Researcher: The target is a YbaB/EbfC family nucleoid-associated protein from unclassified Elusimicrobiota.

Target sequence: MFDKMKDMLELKKKAEQLKKELDGLKFASEDSLVKTEVNASLEVLAVEIKGDLDSLDKNKVQESIKENINKAFRNAQLEAAKRAMGMGF

Starting nanobody sequence: QVQLQESGGGLVQAGGSLRLSCAASERTISNDAVGWYRQAPGKEREFVATIIASGDTLYADSVKGRFTISRDNAKNTVYLQMNSLKPEDTAVYYCAAVNLRTGPYIPYWGQGTQVTVSS

In silico complex, binder last:
Amino acid sequence: MFDKMKDMLELKKKAEQLKKELDGLKFASEDSLVKTEVNASLEVLAVEIKGDLDSLDKNKVQESIKENINKAFRNAQLEAAKRAMGMGF
Amino acid sequence: QVQLQESGGGLVQAGGSLRLSCAASERTISNDAVGWYRQAPGKEREFVATIIASGDTLYADSVKGRFTISRDNAKNTVYLQMNSLKPEDTAVYYCAAVNLRTGPYIPYWGQGTQVTVSS
């Protein structure tokens, strides 16, 4: 009983450490129109639109933002999964 | 809490194939990241493969091109197809699941299944 309670406390500490690590891991995706950045805890950190907005196609920029955010998130999720499962107990 | 049970291990000749299953109960794992790790005697547990909810996958270099991870959400099961097996693939294979949409990011492990590849 006490061993299980100690194990639960250690797991919570490891989970908190993992969360801090994931917050600090950043993933970017970029094309000619935009650059996006996310972290491994799945927050969007930045969206940069390149060039002059007056010269850009609104629909193309919107699609580029969506595609690049989703691409960055997929890479972030793969790394987060690997690190979470690498947390032994 | 999720319960994971690995199956499909056994003894196989080098060059052969096995398919491991990781069946989940108590909750669905369709939104979880699920992965496989292995541990050979005297060695540390090493990453083999992972699949995330989108279907995207990541493999260890040592298994790329030989192993394929897949998911069947209707059966609440993740598979590892292992082809062209080598003696160095001998290990206990563990599956793990973690829900990345909600914290805490605490993985749940199965008990493992033995894979033995004889020369």
């Amino acid at each position: 009983m006490f061993d299980k309670m100690k194990d639960m406390l250690e797991l919570k500490k490891k989970a908190e450490q993992l969360k801090k690590e994931l917050d600090g891991l950043k993933f970017a995706s970029e094309d000619s129109l935009v650059k996006t950045e996310v972290n491994a805890s799945l927050e969007v950190l930045a969206v940069e639109i390149k060039g002059d907005l007056d010269s850009l196609d609104k629909n193309k920029v919107q699609e580029s933002i969506k595609e690049n955010i989703n691409k960055a998130f997929r890479n972030a999720q793969l790394e987060a999964a690997k690190r979470a499962m690498g947390m032994g107990f | 809490q999720v319960q994971l049970q690995e199956s499909g291990g056994g003894l196989v000749q080098a060059g052969g194939s096995l398919r491991l299953s990781c069946a989940a109960s108590e909750r669905t794992i369709s939104n979880d990241a699920v992965g496989w790790y292995r541990q050979a005697p005297g060695k540390e547990r090493e990453f083999v493969a992972t699949i995330i909810a989108s279907g995207d996958t990541l493999y260890a270099d040592s298994v790329k091109g030989r192993f394929t991870i897949s998911r069947d959400n209707a059966k609440n099961t993740v598979y590892l197809q292992m082809n062209s097996l080598k003696p160095e693939d001998t290990a206990v294979y563990y599956c793990a699941a973690v829900n990345l949409r909600t914290g805490p990011y605490i993985p749940y492990w199965g008990q493992g299944t033995q894979v033995t590849v004889s020369s």

Modeller: All structures and binding outcomes here are predictions, with no measurements behind them.

Researcher: Numbering sequentially along each chain, does Ile52Asp in the binder's CDR2 disrupt association with the target?

Modeller: Yes, predicted association suffers, so the starting sequence remains the working design. Ile52 rests against the target's helical Arg74, Gln77 and Leu78, while the aspartate variant has no reliable pose. Even near an arginine, this spot seems to prefer a nonpolar side chain.

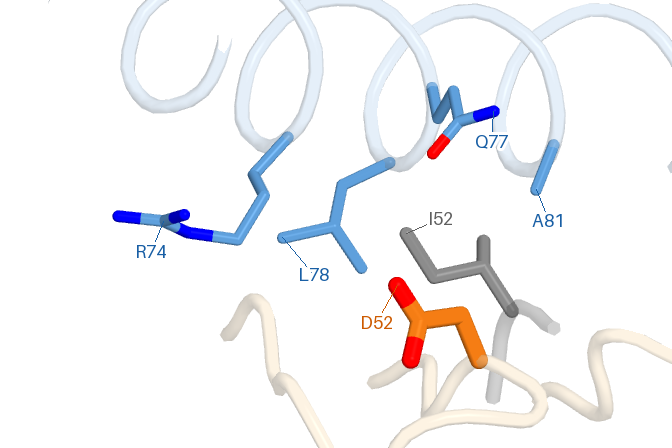
Ile52Asp, with the old side chain gray, the new one orange, and target Arg74, Gln77, Leu78 and Ala81 blue. Only one of the repeated predictions is pictured each time, with dashes for its possible hydrogen bonds; some don't hold up in repeat predictions, and the text doesn't count them.

Researcher: Imagine a variant differing only by Ala33Leu, in CDR1. How would its affinity compare?

Modeller: Its predicted affinity is lower. Ala33 sits against target Ala81, and with leucine the binder cannot be confidently placed. There may be little room beyond a methyl group.

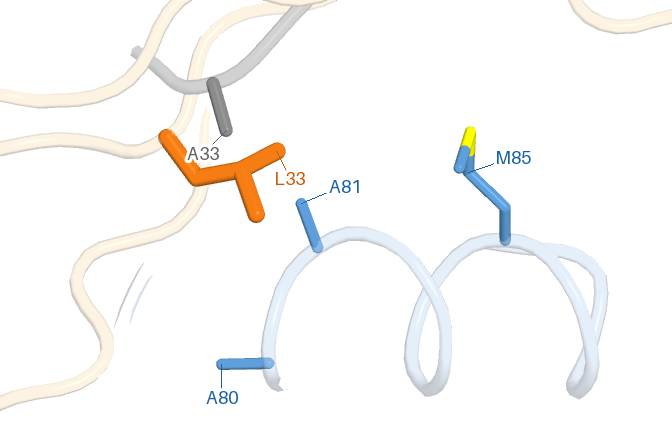
Ala33Leu beside target Ala80, Ala81 and Met85.

Researcher: What would you anticipate from Leu58Glu in CDR2?

Modeller: A predicted improvement, and it joins the working design. Leucine lies against target Lys82; glutamate keeps that contact and adds a salt bridge. The charge pairing plausibly outweighs the losses elsewhere: binder Ala33's packing against target Ala81, and binder Tyr37's hydrogen bonds to the target backbone at Lys82 and Gly86.

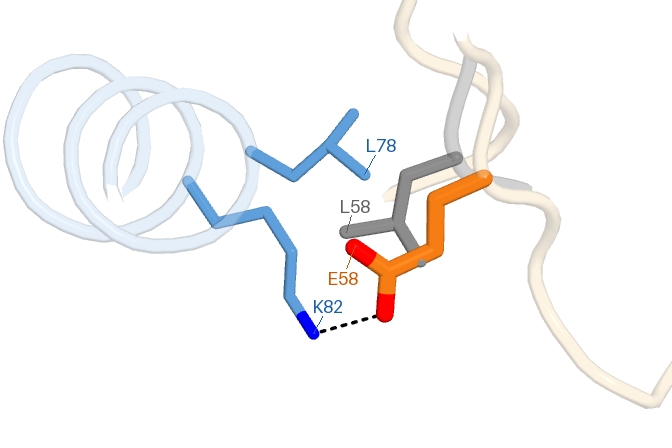
Leu58Glu with target Leu78 and Lys82.

Researcher: What does Ser54Asn, also in CDR2, do to the strength of the complex?

Modeller: It weakens the modelled complex. Serine nestles against target Arg74, which asparagine only grazes. Perhaps the larger amide fits less easily there.

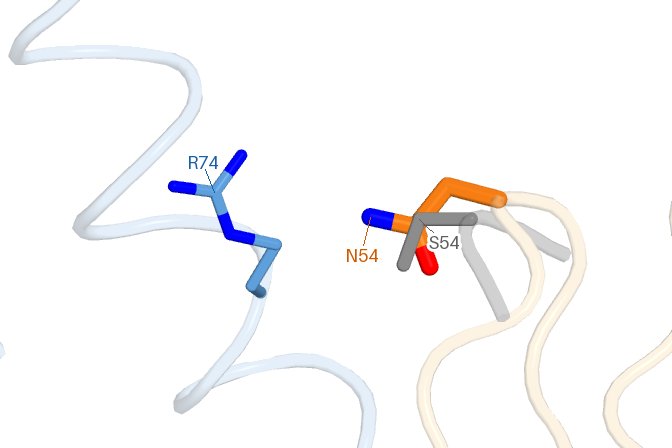
Ser54Asn near target Arg74.

Researcher: Is binding gained or reduced with Ala33Met?

Modeller: Sharply reduced, in the prediction. Ala33 now only brushes target Ala81 and Met85, yet methionine leaves no dependable pose. As with leucine, crowding is a likely cause: light contact need not mean spare room.

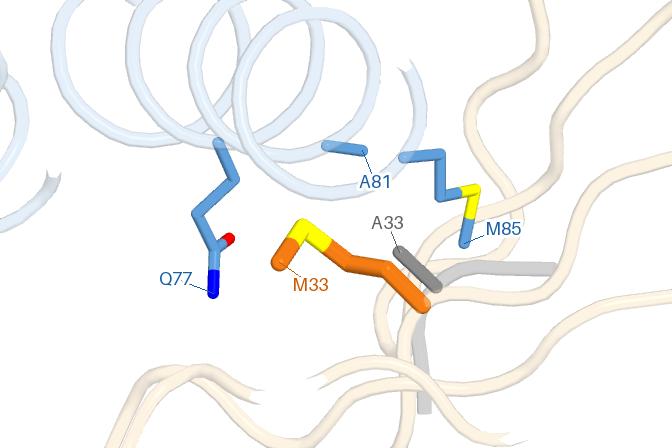
Ala33Met with target Gln77, Ala81 and Met85.

Researcher: Is Ile52Thr likely to make the binder stickier?

Modeller: No, it is predicted to be less sticky. Threonine still meets target Gln77 and Leu78, but both it and binder Ser54 lose their packing against target Arg74. It branches like isoleucine, though its hydroxyl may suit this surface poorly.

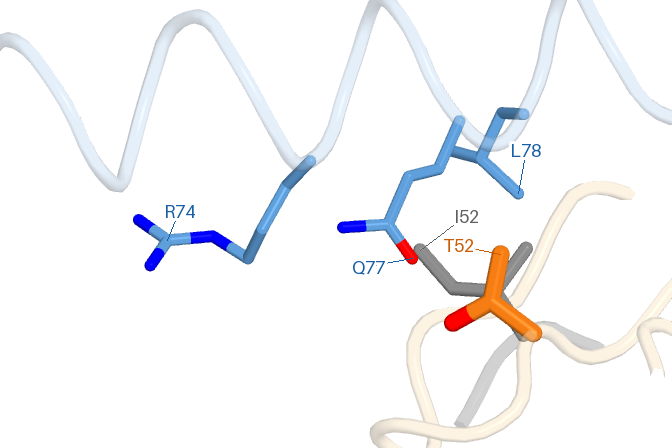
Ile52Thr beside target Arg74, Gln77 and Leu78.

Researcher: Does Tyr105Val in CDR3 disrupt association?

Modeller: No, computed association is promoted, and the working design takes this replacement. Tyrosine spans target Leu18, Lys19 and Leu22, whereas valine meets only Leu18. A compact hydrophobic group is a reasonable partner for leucine, but the contacts alone don't explain the gain.

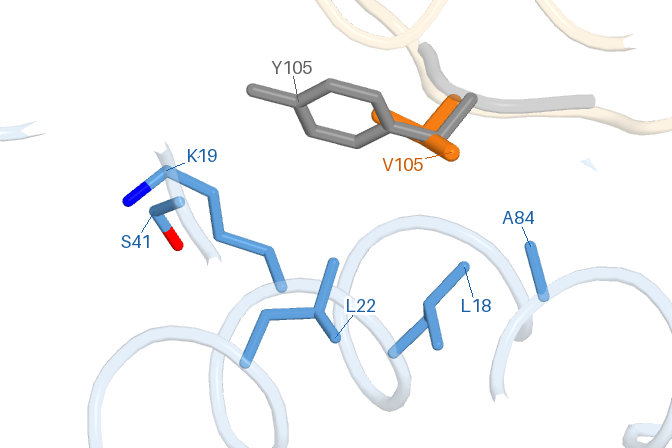
Tyr105Val with target Leu18, Lys19, Leu22, Ser41 and Ala84.

Researcher: Suppose the working design changes only by Ile52Val. How would affinity compare?

Modeller: Predicted affinity is comparable, and isoleucine stays. Valine holds target Gln77 and Leu78 but loses Arg74, while binder Ile106 picks up target Phe89. Similarly sized threonine also loses Arg74 and does decline, suggesting that nonpolar character matters more than reach.

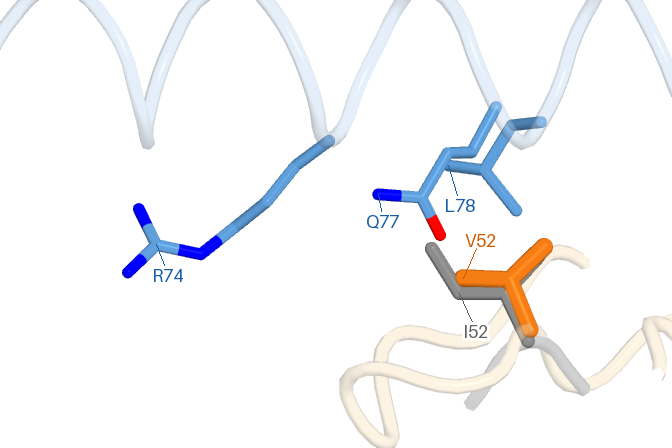
Ile52Val beside target Arg74, Gln77 and Leu78.

Researcher: What outcome would you expect from Pro107Phe in CDR3?

Modeller: A large decline in predicted binding. Proline tucks against target Ala84, Met85 and Phe89, and the phenylalanine variant has no trustworthy pose. The aromatic ring may be too bulky, or the loop may need proline's rigidity.

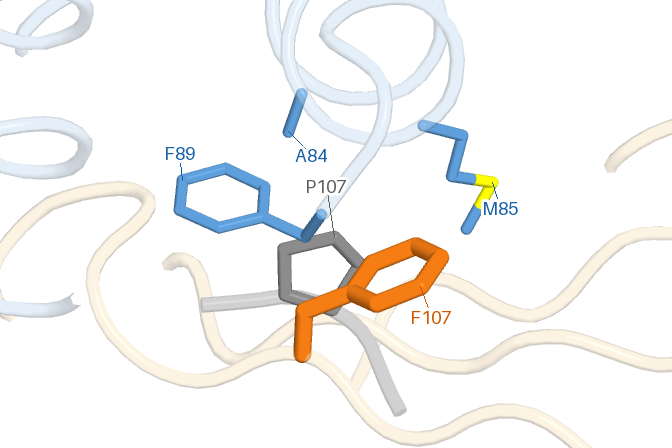
Pro107Phe laid onto the earlier design's pose, with target Ala84, Met85 and Phe89.

Researcher: What does Pro107Val do to the strength of the complex?

Modeller: It is predicted to weaken it. Valine touches the same target residues as proline, so the contacts don't account for the loss. Both replacements would fit a role for proline in shaping the loop.

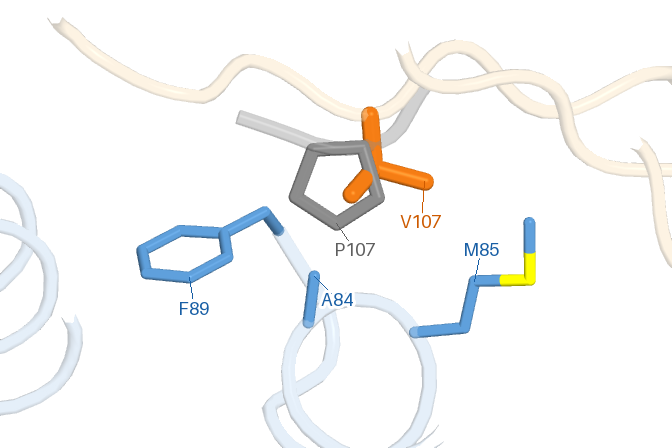
Pro107Val with target Ala84, Met85 and Phe89.

Researcher: Is binding gained or reduced with Ala96Glu in CDR3?

Modeller: Computed binding is reduced. Glutamate keeps alanine's contact with target Met85, but binder Pro107 and Trp109 lose theirs. Binder Asp56, Val98 and Trp109 gain target Leu78, Ala84 and Gly88, respectively, apparently without compensating. A larger, charged group probably disturbs the hydrophobic cluster around the methionine.

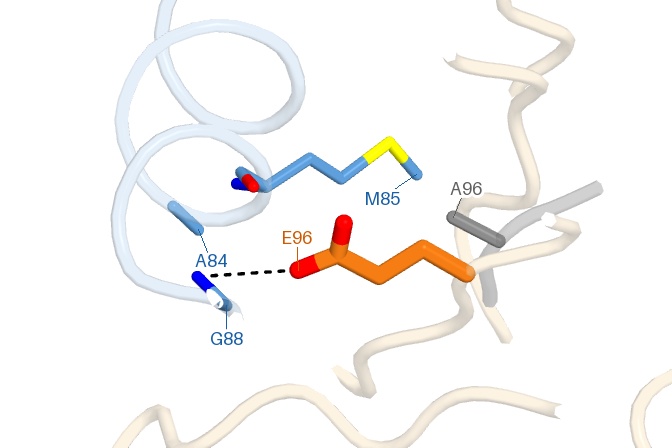
Ala96Glu near target Ala84, Met85 and Gly88.

Researcher: Is Ala96His likely to make the binder stickier?

Modeller: No, it is expected to be far less sticky. Histidine retains target Met85 and adds packing and a backbone hydrogen bond at target Ala84. Binder Ala33, Phe47 and Val98 gain contacts too. Yet Pro107 and Trp109 again come away from target Met85, which suggests that a small residue at 96 preserves more valuable packing.

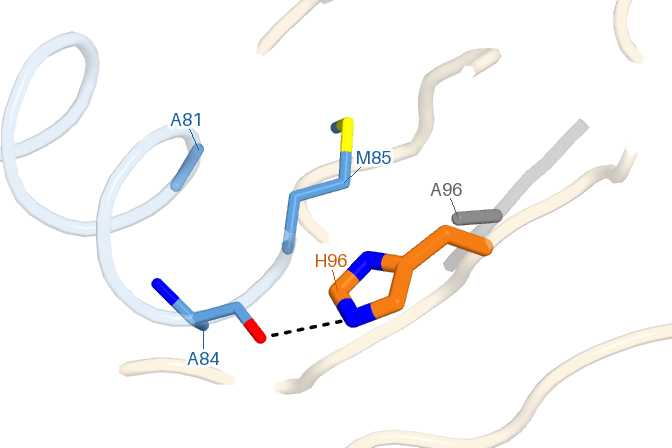
Ala96His near target Ala81, Ala84 and Met85.

Researcher: Does Ile52Asn disrupt association?

Modeller: Yes, severely, according to the prediction. Of isoleucine's target partners, asparagine keeps only Leu78. Binder Asp56 also gains that leucine, while binder Glu58 comes near the like-charged target Glu79. Polarity at 52 again looks unwelcome, and repulsion may add to the cost.

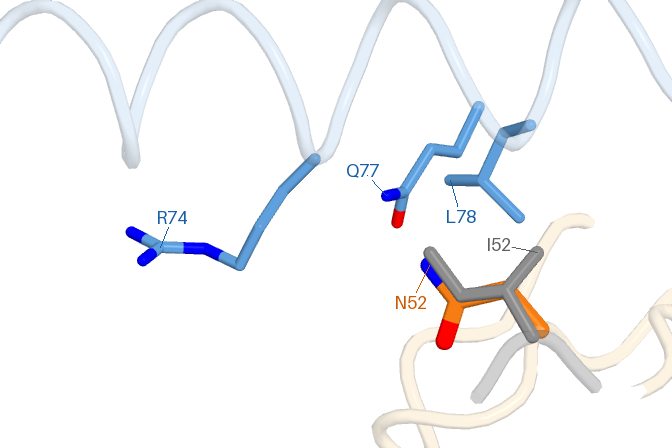
Ile52Asn beside target Arg74, Gln77 and Leu78.

Researcher: Picture a variant differing only by Asp56Glu, in CDR2. How would its affinity compare?

Modeller: Modelled affinity is roughly unchanged, so aspartate stays. It lies against target Arg74 and forms a salt bridge with it, whereas the longer glutamate merely skims Arg74 and Leu78. That bridge seems dispensable, at least while a negative charge remains nearby.

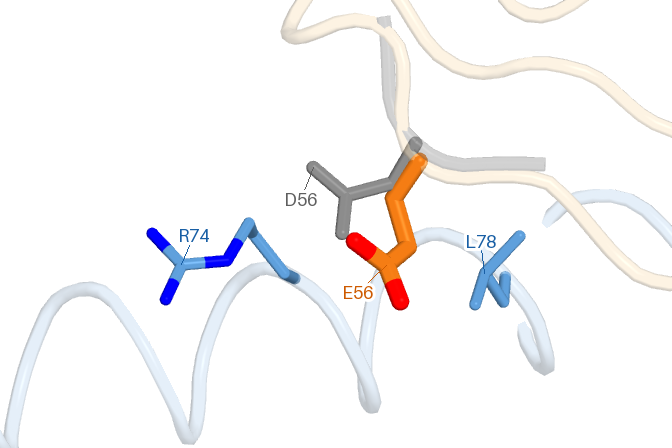
Asp56Glu with target Arg74 and Leu78.

Researcher: What would you anticipate from Val98Ile in CDR3?

Modeller: A decline in computed binding. Valine hardly reaches target Ala84 and Met85, while the larger isoleucine settles against Met85. That added contact doesn't explain the loss, though it might crowd the neighbouring residues.

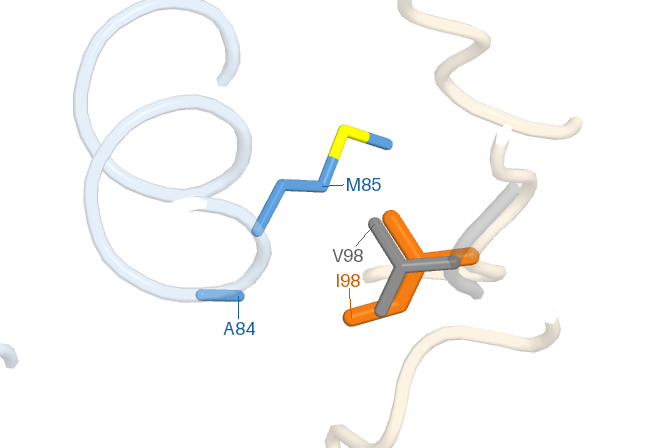
Val98Ile near target Ala84 and Met85.

Researcher: What does Gly35Met in CDR1 do to the strength of the complex?

Modeller: It greatly weakens the predicted complex. Glycine makes only glancing contact with target Met85, and with methionine no convincing pose emerges. A long side chain may take up space that the target's own methionine needs.

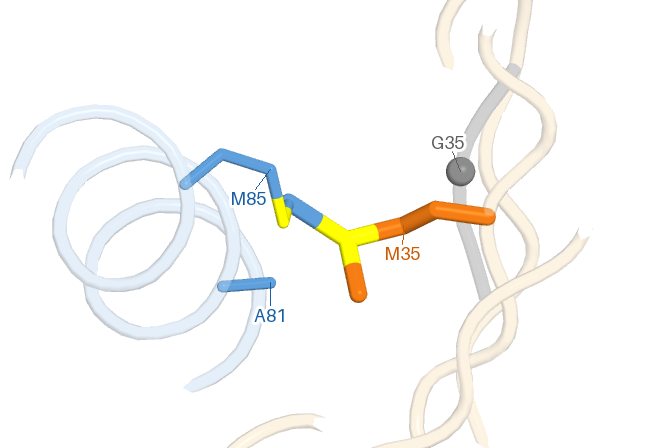
Gly35Met beside target Ala81 and Met85.

Researcher: Is binding gained or reduced with Gly103Arg in CDR3?

Modeller: Gained, in the prediction, and the replacement enters the working design. Glycine has no lasting target contact, while arginine donates a hydrogen bond to the backbone of Ser41 in a target loop. Binder Pro104 also comes to rest on target Ala15. Arginine's reach plausibly extends the interface, and either contact may contribute.

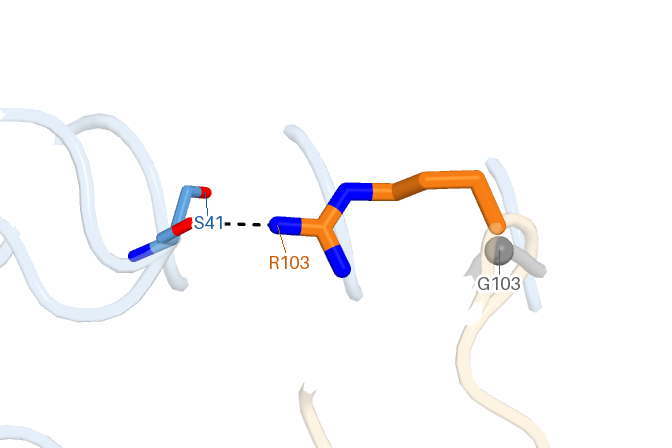
Gly103Arg with target Ser41.

Researcher: Which design is best overall?

Modeller: The one carrying Leu58Glu + Tyr105Val + Gly103Arg. It is predicted to bind far better than the starting nanobody, and its interface is modelled with confidence.

Final sequence: QVQLQESGGGLVQAGGSLRLSCAASERTISNDAVGWYRQAPGKEREFVATIIASGDTEYADSVKGRFTISRDNAKNTVYLQMNSLKPEDTAVYYCAAVNLRTRPVIPYWGQGTQVTVSS

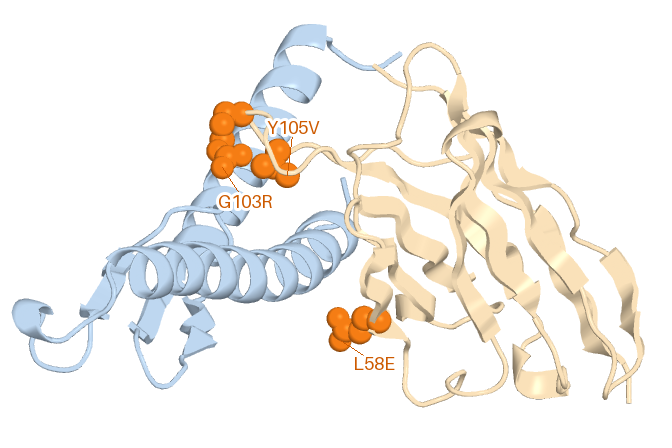
The whole final complex, with the target pale blue, the binder pale orange, and side chains that differ from the start as orange spheres.

Researcher: What does this target want from a binder?

Modeller: The predictions favor a close hydrophobic fit around target Met85, supplied by binder Ala96 and Pro107 with framework Tyr37 and Trp109. Along the target helix, they favor nonpolar isoleucine or valine at binder position 52 against Gln77 and Leu78, and glutamate at 58 paired with Lys82, which binder Phe47 also touches. Near target Arg74, serine suits position 54, and either acidic residue serves at 56.

In CDR3, they prefer compact valine to tyrosine at 105, against target Leu18, and a long hydrogen-bond donor, arginine, at 103, reaching target Ser41.

They argue against polar replacements at binder position 52, giving up Pro107, and enlarging Ala33, Gly35, Ser54, Ala96 or Val98. Around target Met85 especially, the predictions favor preserving the existing fit over adding contacts with bigger side chains.